Interviewer: The target is a Rieske domain-containing protein from Alphaproteobacteria: MAGEWHLVAETDDIEEEDVIGVNVEGTAIAVYNVSGEFYATENICTHAFAFLSEGIVIDDIIECPVHQGRFHIPSGKPKGAPVSVALDTYATKVEDGKVYVRIDGGE

The starting binder is an antibody Fv: VH: QVQLVQSGAEVKKPGASVKVSCKASGYTFGDYPIHWVRQAPGQGLEWMGYILPKQGIRKYNEKFKGKATMTSDTSASTAYMELSSLRSDDTAVYYCARQKGYEFVLDYWGQGTTVTVSS VL: DIVMTQSPSTLSASVGDRVTITCKASQSIDNDLAWYQQKPGKAPKLLISDTSTLESGVPSRFSGSGSGTEFTLTISSLQPDDFATYFCQQGYDQLLTFGQGTKLEIK

How does it sit?

Designer: Numbering sequentially along each chain, heavy P33, Y50, L52, Q99 and F104 gather around target F49, a loop residue. Heavy CDR-H2 also covers target F51, while light Y92 reaches target S84 and V85. All structures and outcomes here are computed, with nothing measured in a lab.

Interviewer: What does the first trial, light Q94→M, do?

Designer: This CDR-L3 glutamine grazes target E42, I44, C45 and T46. The variant is a poorer predicted binder than the start, our reference. It has no reliable pose, so the cause is unclear.

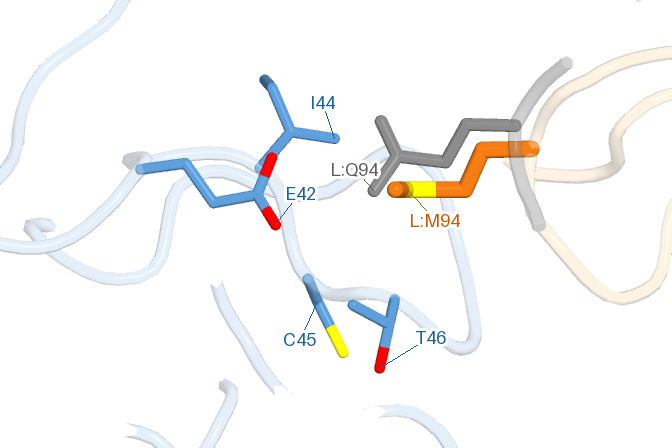
Light Q94→M near target E42, I44, C45 and T46, with the old side chain gray, the new orange and the target blue. The close-ups each come from a single predicted structure, whose polar contacts are dashed; only those that persist from model to model count as bonds in the text.

Interviewer: And heavy G56→H with F104→L?

Designer: G56 skims target N23 and G26; F104, in CDR-H3, rests on target A48 and F49. The pair is computed to be unfavorable and cannot be placed confidently. Losing the aromatic ring may hurt, but so may replacing glycine.

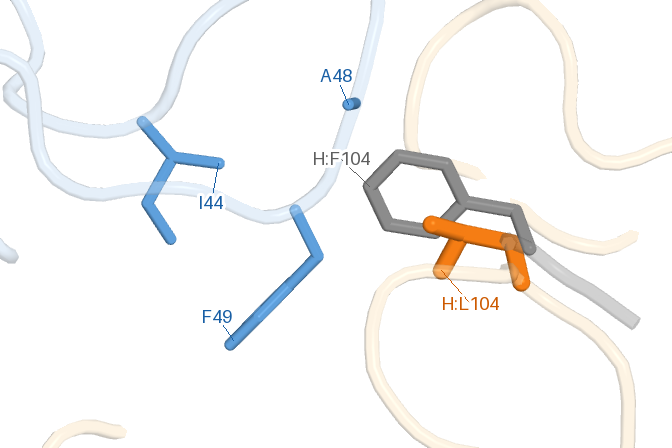
Heavy F104→L beside target I44, A48 and F49.

Interviewer: What about heavy Q99→V with F104→V?

Designer: Both original residues lie against target F49. This variant is predicted to bind far more weakly, with no dependable pose. Two short valines probably leave that ring poorly covered.

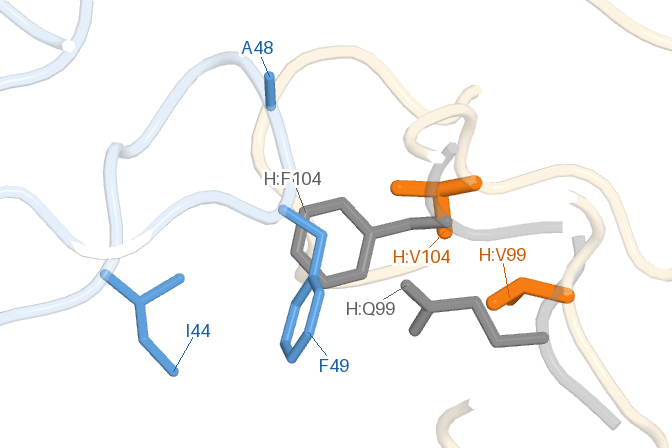
Heavy Q99→V and F104→V with target I44, A48 and F49.

Interviewer: And heavy Q99→M alone?

Designer: Replacing that neighbor of target F49 leaves predicted binding about level. Methionine keeps the contact, suggesting that reach matters more than the amide. The reference retains glutamine.

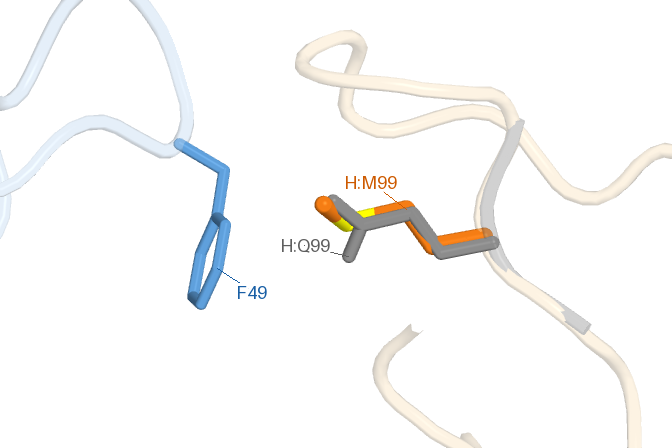
Heavy Q99→M beside target F49.

Interviewer: How about heavy Y102→T with F104→D?

Designer: Y102 touches target V66 and shares a backbone hydrogen bond with target F49, which heavy F104 also contacts. The result is a poorer predicted binder, its placement uncertain. Small polar or charged groups plausibly suit this hydrophobic patch less than rings do.

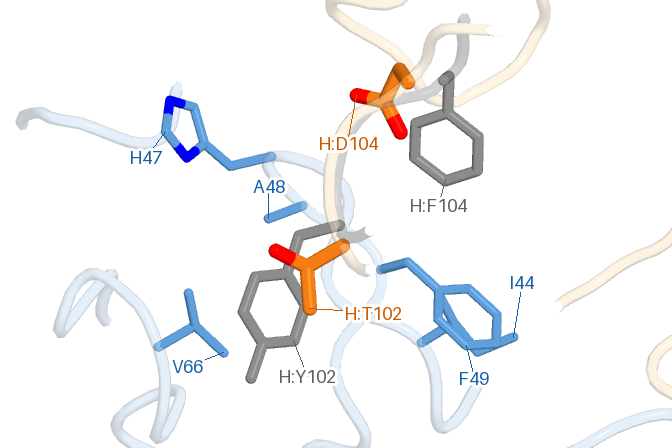
Heavy Y102→T and F104→D among target I44, H47, A48, F49 and V66.

Interviewer: What does heavy I57→M do?

Designer: I57, in CDR-H2, nestles against target A28 and F51. The substitution is computed to be strongly unfavorable, and no trustworthy pose emerges. Methionine is also hydrophobic, so isoleucine's branched shape may be what counts.

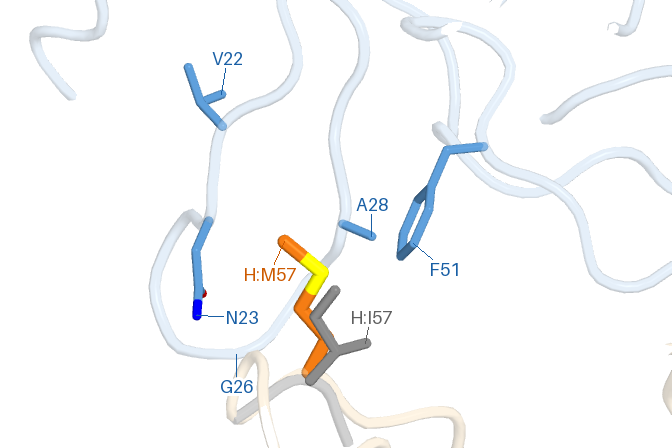
Heavy I57→M near target N23, G26, A28 and F51.

Interviewer: And heavy G30→A with light Q94→L?

Designer: Heavy G30 has no consistent target contact, and light Q94 only brushes target E42 and I44 through T46. Predicted binding weakens. Without a reliable pose, neither substitution can be singled out.

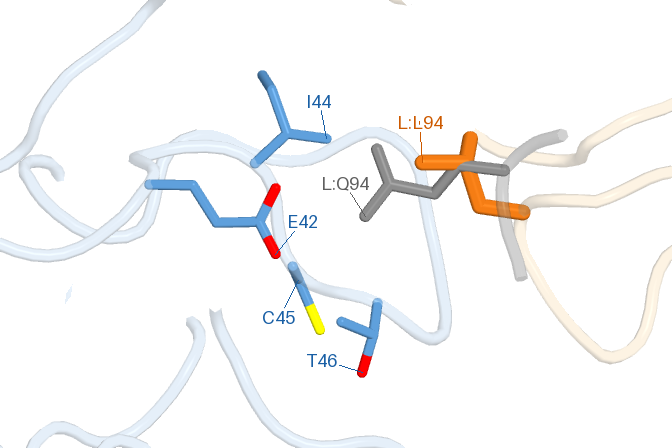
Light Q94→L near target E42, I44, C45 and T46.

Interviewer: What about heavy I57→N?

Designer: This again replaces the isoleucine against target A28 and F51, and gives a much poorer predicted binder with no settled pose. Taken with methionine, polar asparagine suggests a site needing both hydrophobicity and a particular shape.

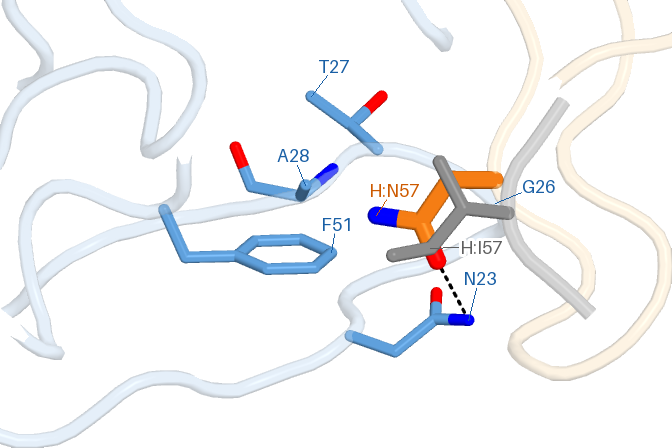
Heavy I57→N near target N23, G26, A28 and F51.

Interviewer: How do light G91→E and Y92→S fare?

Designer: G91 makes no lasting contact; Y92 hydrogen-bonds to target S84 and leans on V85. The variant is predicted to bind more tightly and becomes the reference. Both new residues graze target H47, and the serine also skims T46 and S84. The clearer gains lie elsewhere: heavy Y32 meets target F49, heavy F104 meets target H47, and heavy K59 forms a salt bridge with target D88. The pair may let the antibody settle differently.

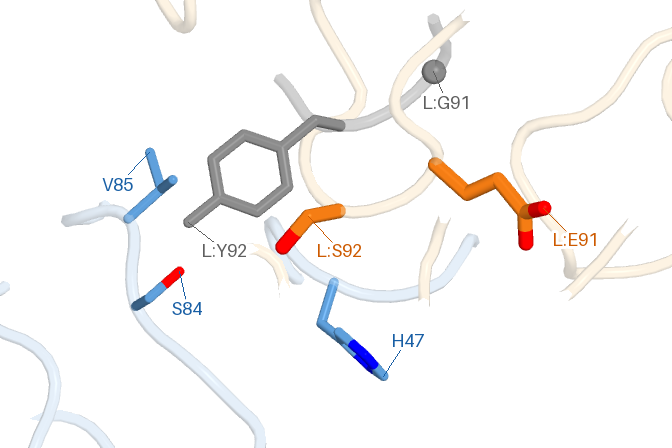
Light G91→E and Y92→S with target H47, S84 and V85.

Interviewer: From there, what does light S92→Q do?

Designer: The serine has only glancing contact with target T46, H47 and S84. The substitution is computed to be about neutral, so serine stays. Glutamine hydrogen-bonds to target S84 and the P82 backbone, but light Q94 loses its packing against target I44, perhaps offsetting that.

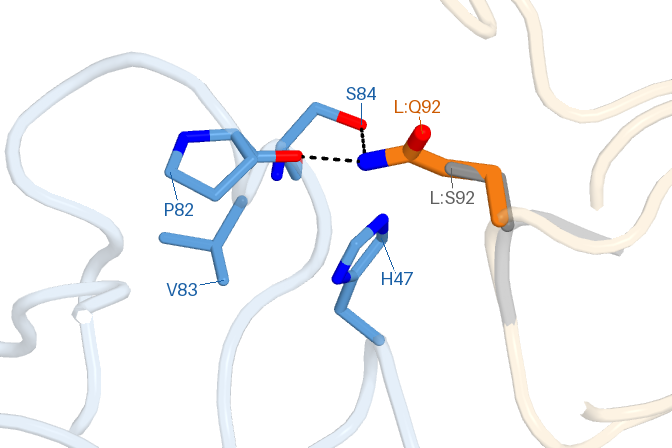
Light S92→Q near target H47, P82, V83 and S84.

Interviewer: And heavy Y50→V with R58→Q?

Designer: Y50 lies against target F49, and R58 pairs backbone to backbone with target G26. The combination is predicted to bind more weakly. Glutamine preserves the backbone bond, but valine makes no steady contact and heavy Y32 loses target F49. That points tentatively to the shortened side chain at heavy 50.

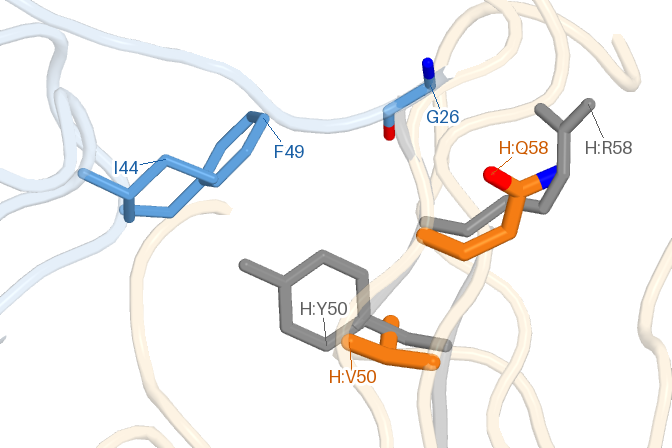
Heavy Y50→V and R58→Q with target G26, I44 and F49.

Interviewer: What about heavy Y50→F with L52→Y?

Designer: Both originals touch target F49, and L52 also meets target F51. This is a better predicted binder and the new reference. Heavy F50 adds target I44, while heavy Y52 keeps both phenylalanine contacts. Heavy Q55 now rests on target F51, and light Q94 bonds to the target I44 backbone. The rings may fit this hydrophobic surface better, though their contributions cannot be separated.

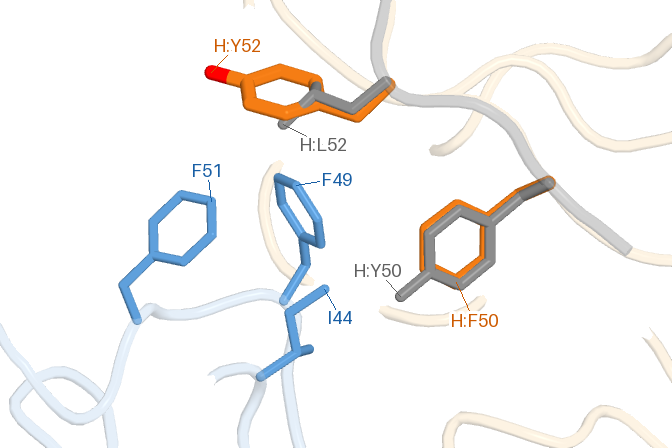
Heavy Y50→F and L52→Y with target I44, F49 and F51.

Interviewer: And heavy F104→W?

Designer: F104 now contacts target H47, A48 and F49. The substitution is computed to be favorable and is carried forward. Tryptophan keeps those contacts, reaches target I44 and hydrogen-bonds to the T46 and H47 backbone, although heavy F50 loses target F49. A larger ring with an NH donor probably suits this loop, consistent with the weaker predictions for pairs that shrink this residue.

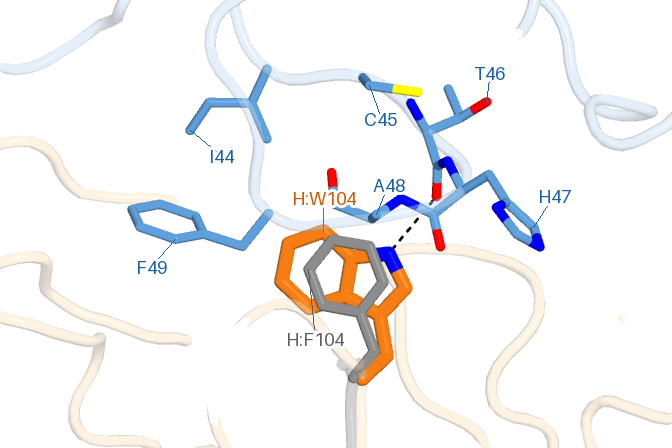
Heavy F104→W along target I44 through F49.

Interviewer: How about heavy F50→Q with K59→Q?

Designer: F50 sits against target I44, and K59 forms salt bridges with target E42 and D88. Predicted binding is far weaker, and the pose becomes unreliable. Removing hydrophobic packing and charge pairing together is the likely cost.

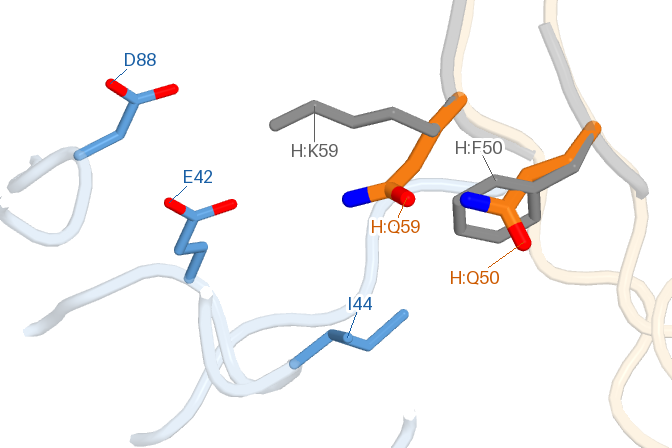
Heavy F50→Q and K59→Q laid onto the earlier design's pose, with target E42, I44 and D88.

Interviewer: What do heavy Y52→L and light Q94→L do?

Designer: The tyrosine covers target F49 and F51; the glutamine hydrogen-bonds to target E42 and the backbones of I44 and T46. The pair is computed to be unfavorable. Heavy L52 touches both rings, but light L94 keeps only the backbone bond to target T46, while light Q27 gains a bond to target S84. Either the lost ring or the lost amide could matter.

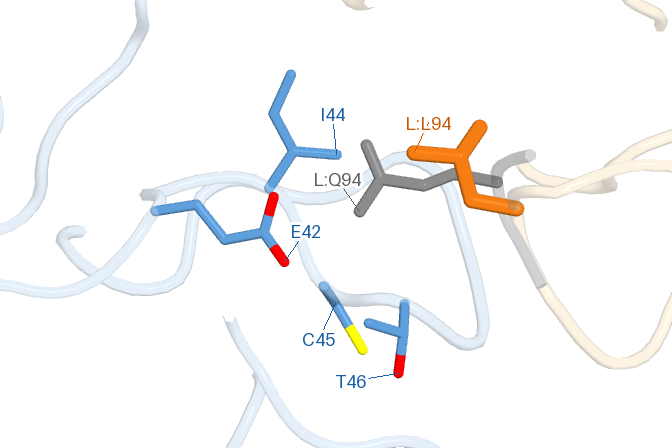
Light Q94→L beside target E42, I44, C45 and T46.

Interviewer: And light Q94→I alone?

Designer: It replaces the same glutamine bonded to target E42, I44 and T46. Predicted binding is essentially unchanged, and the reference stands. Isoleucine keeps the backbone bond and lies against target I44 and T46, while heavy R58 gains a bond to the target E25 backbone. These contacts may compensate for the amide.

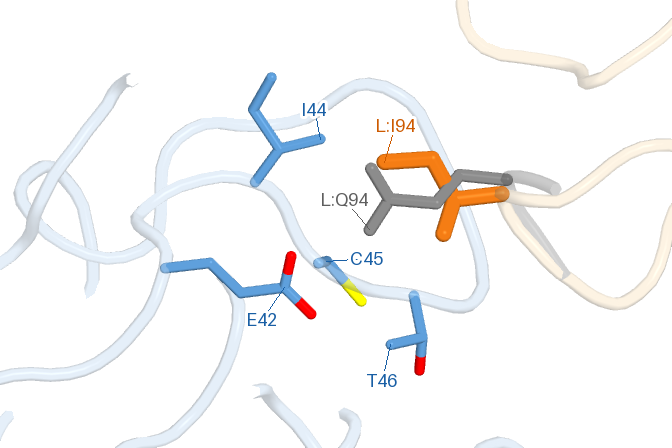
Light Q94→I beside target E42, I44, C45 and T46.

Interviewer: What about heavy Y52→L with light S92→Y?

Designer: Heavy Y52 covers target F49 and F51; light S92 skims target T46, H47 and S84. The variant is a poorer predicted binder. Yet leucine keeps both contacts, and light Y92 lies against target H47, S84 and V85, with hydrogen bonds to P82 and S84. The contacts don't explain the drop, though both substitutions undo parts of earlier favorable pairs.

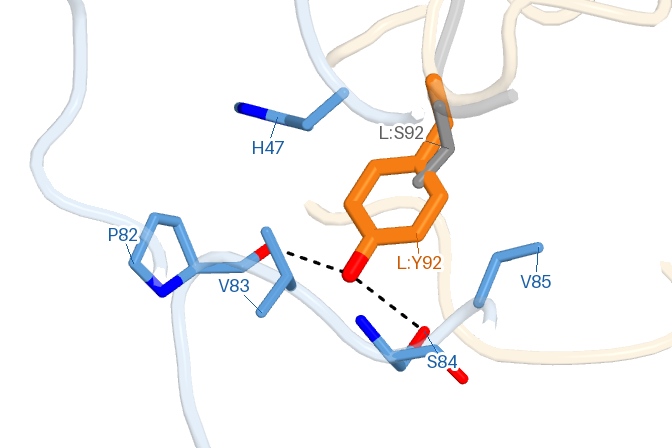
Light S92→Y near target H47, P82, V83, S84 and V85.

Interviewer: Which design comes out best?

Designer: The one with light G91→E and Y92→S plus heavy Y50→F, L52→Y and F104→W. It is a far better predicted binder than the start, with a moderately confident interface: VH: QVQLVQSGAEVKKPGASVKVSCKASGYTFGDYPIHWVRQAPGQGLEWMGFIYPKQGIRKYNEKFKGKATMTSDTSASTAYMELSSLRSDDTAVYYCARQKGYEWVLDYWGQGTTVTVSS VL: DIVMTQSPSTLSASVGDRVTITCKASQSIDNDLAWYQQKPGKAPKLLISDTSTLESGVPSRFSGSGSGTEFTLTISSLQPDDFATYFCQQESDQLLTFGQGTKLEIK

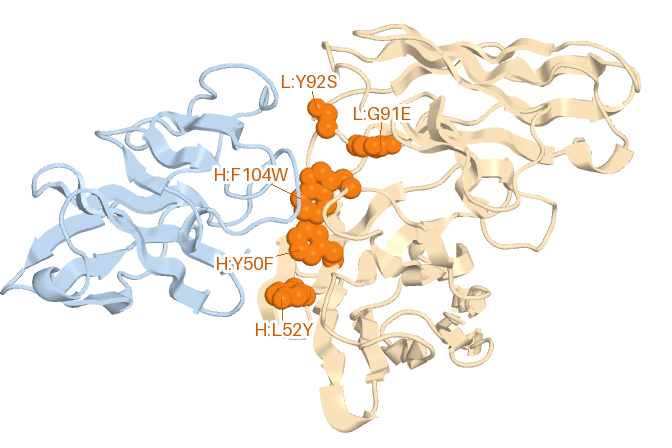
The whole final complex, target pale blue and binder pale orange, with side chains that differ from the start as orange spheres.

Interviewer: So what does this target want from a binder?

Designer: The predictions favor aromatic cover over target I44, F49 and F51: tryptophan at heavy 104 and, on paired evidence, phenylalanine at heavy 50 with tyrosine at 52. They favor branched isoleucine at heavy 57, and probably a positive charge at heavy 59 facing target E42 and D88. Light E91 with S92 is favored as a pair, with glutamine also tolerated at 92. Heavy 99 accepts glutamine or methionine, and light 94 glutamine or isoleucine, in the backgrounds tried. The predictions argue against shrinking the central aromatics, putting methionine or asparagine at heavy 57, or assuming that extra contacts near target S84 improve a design.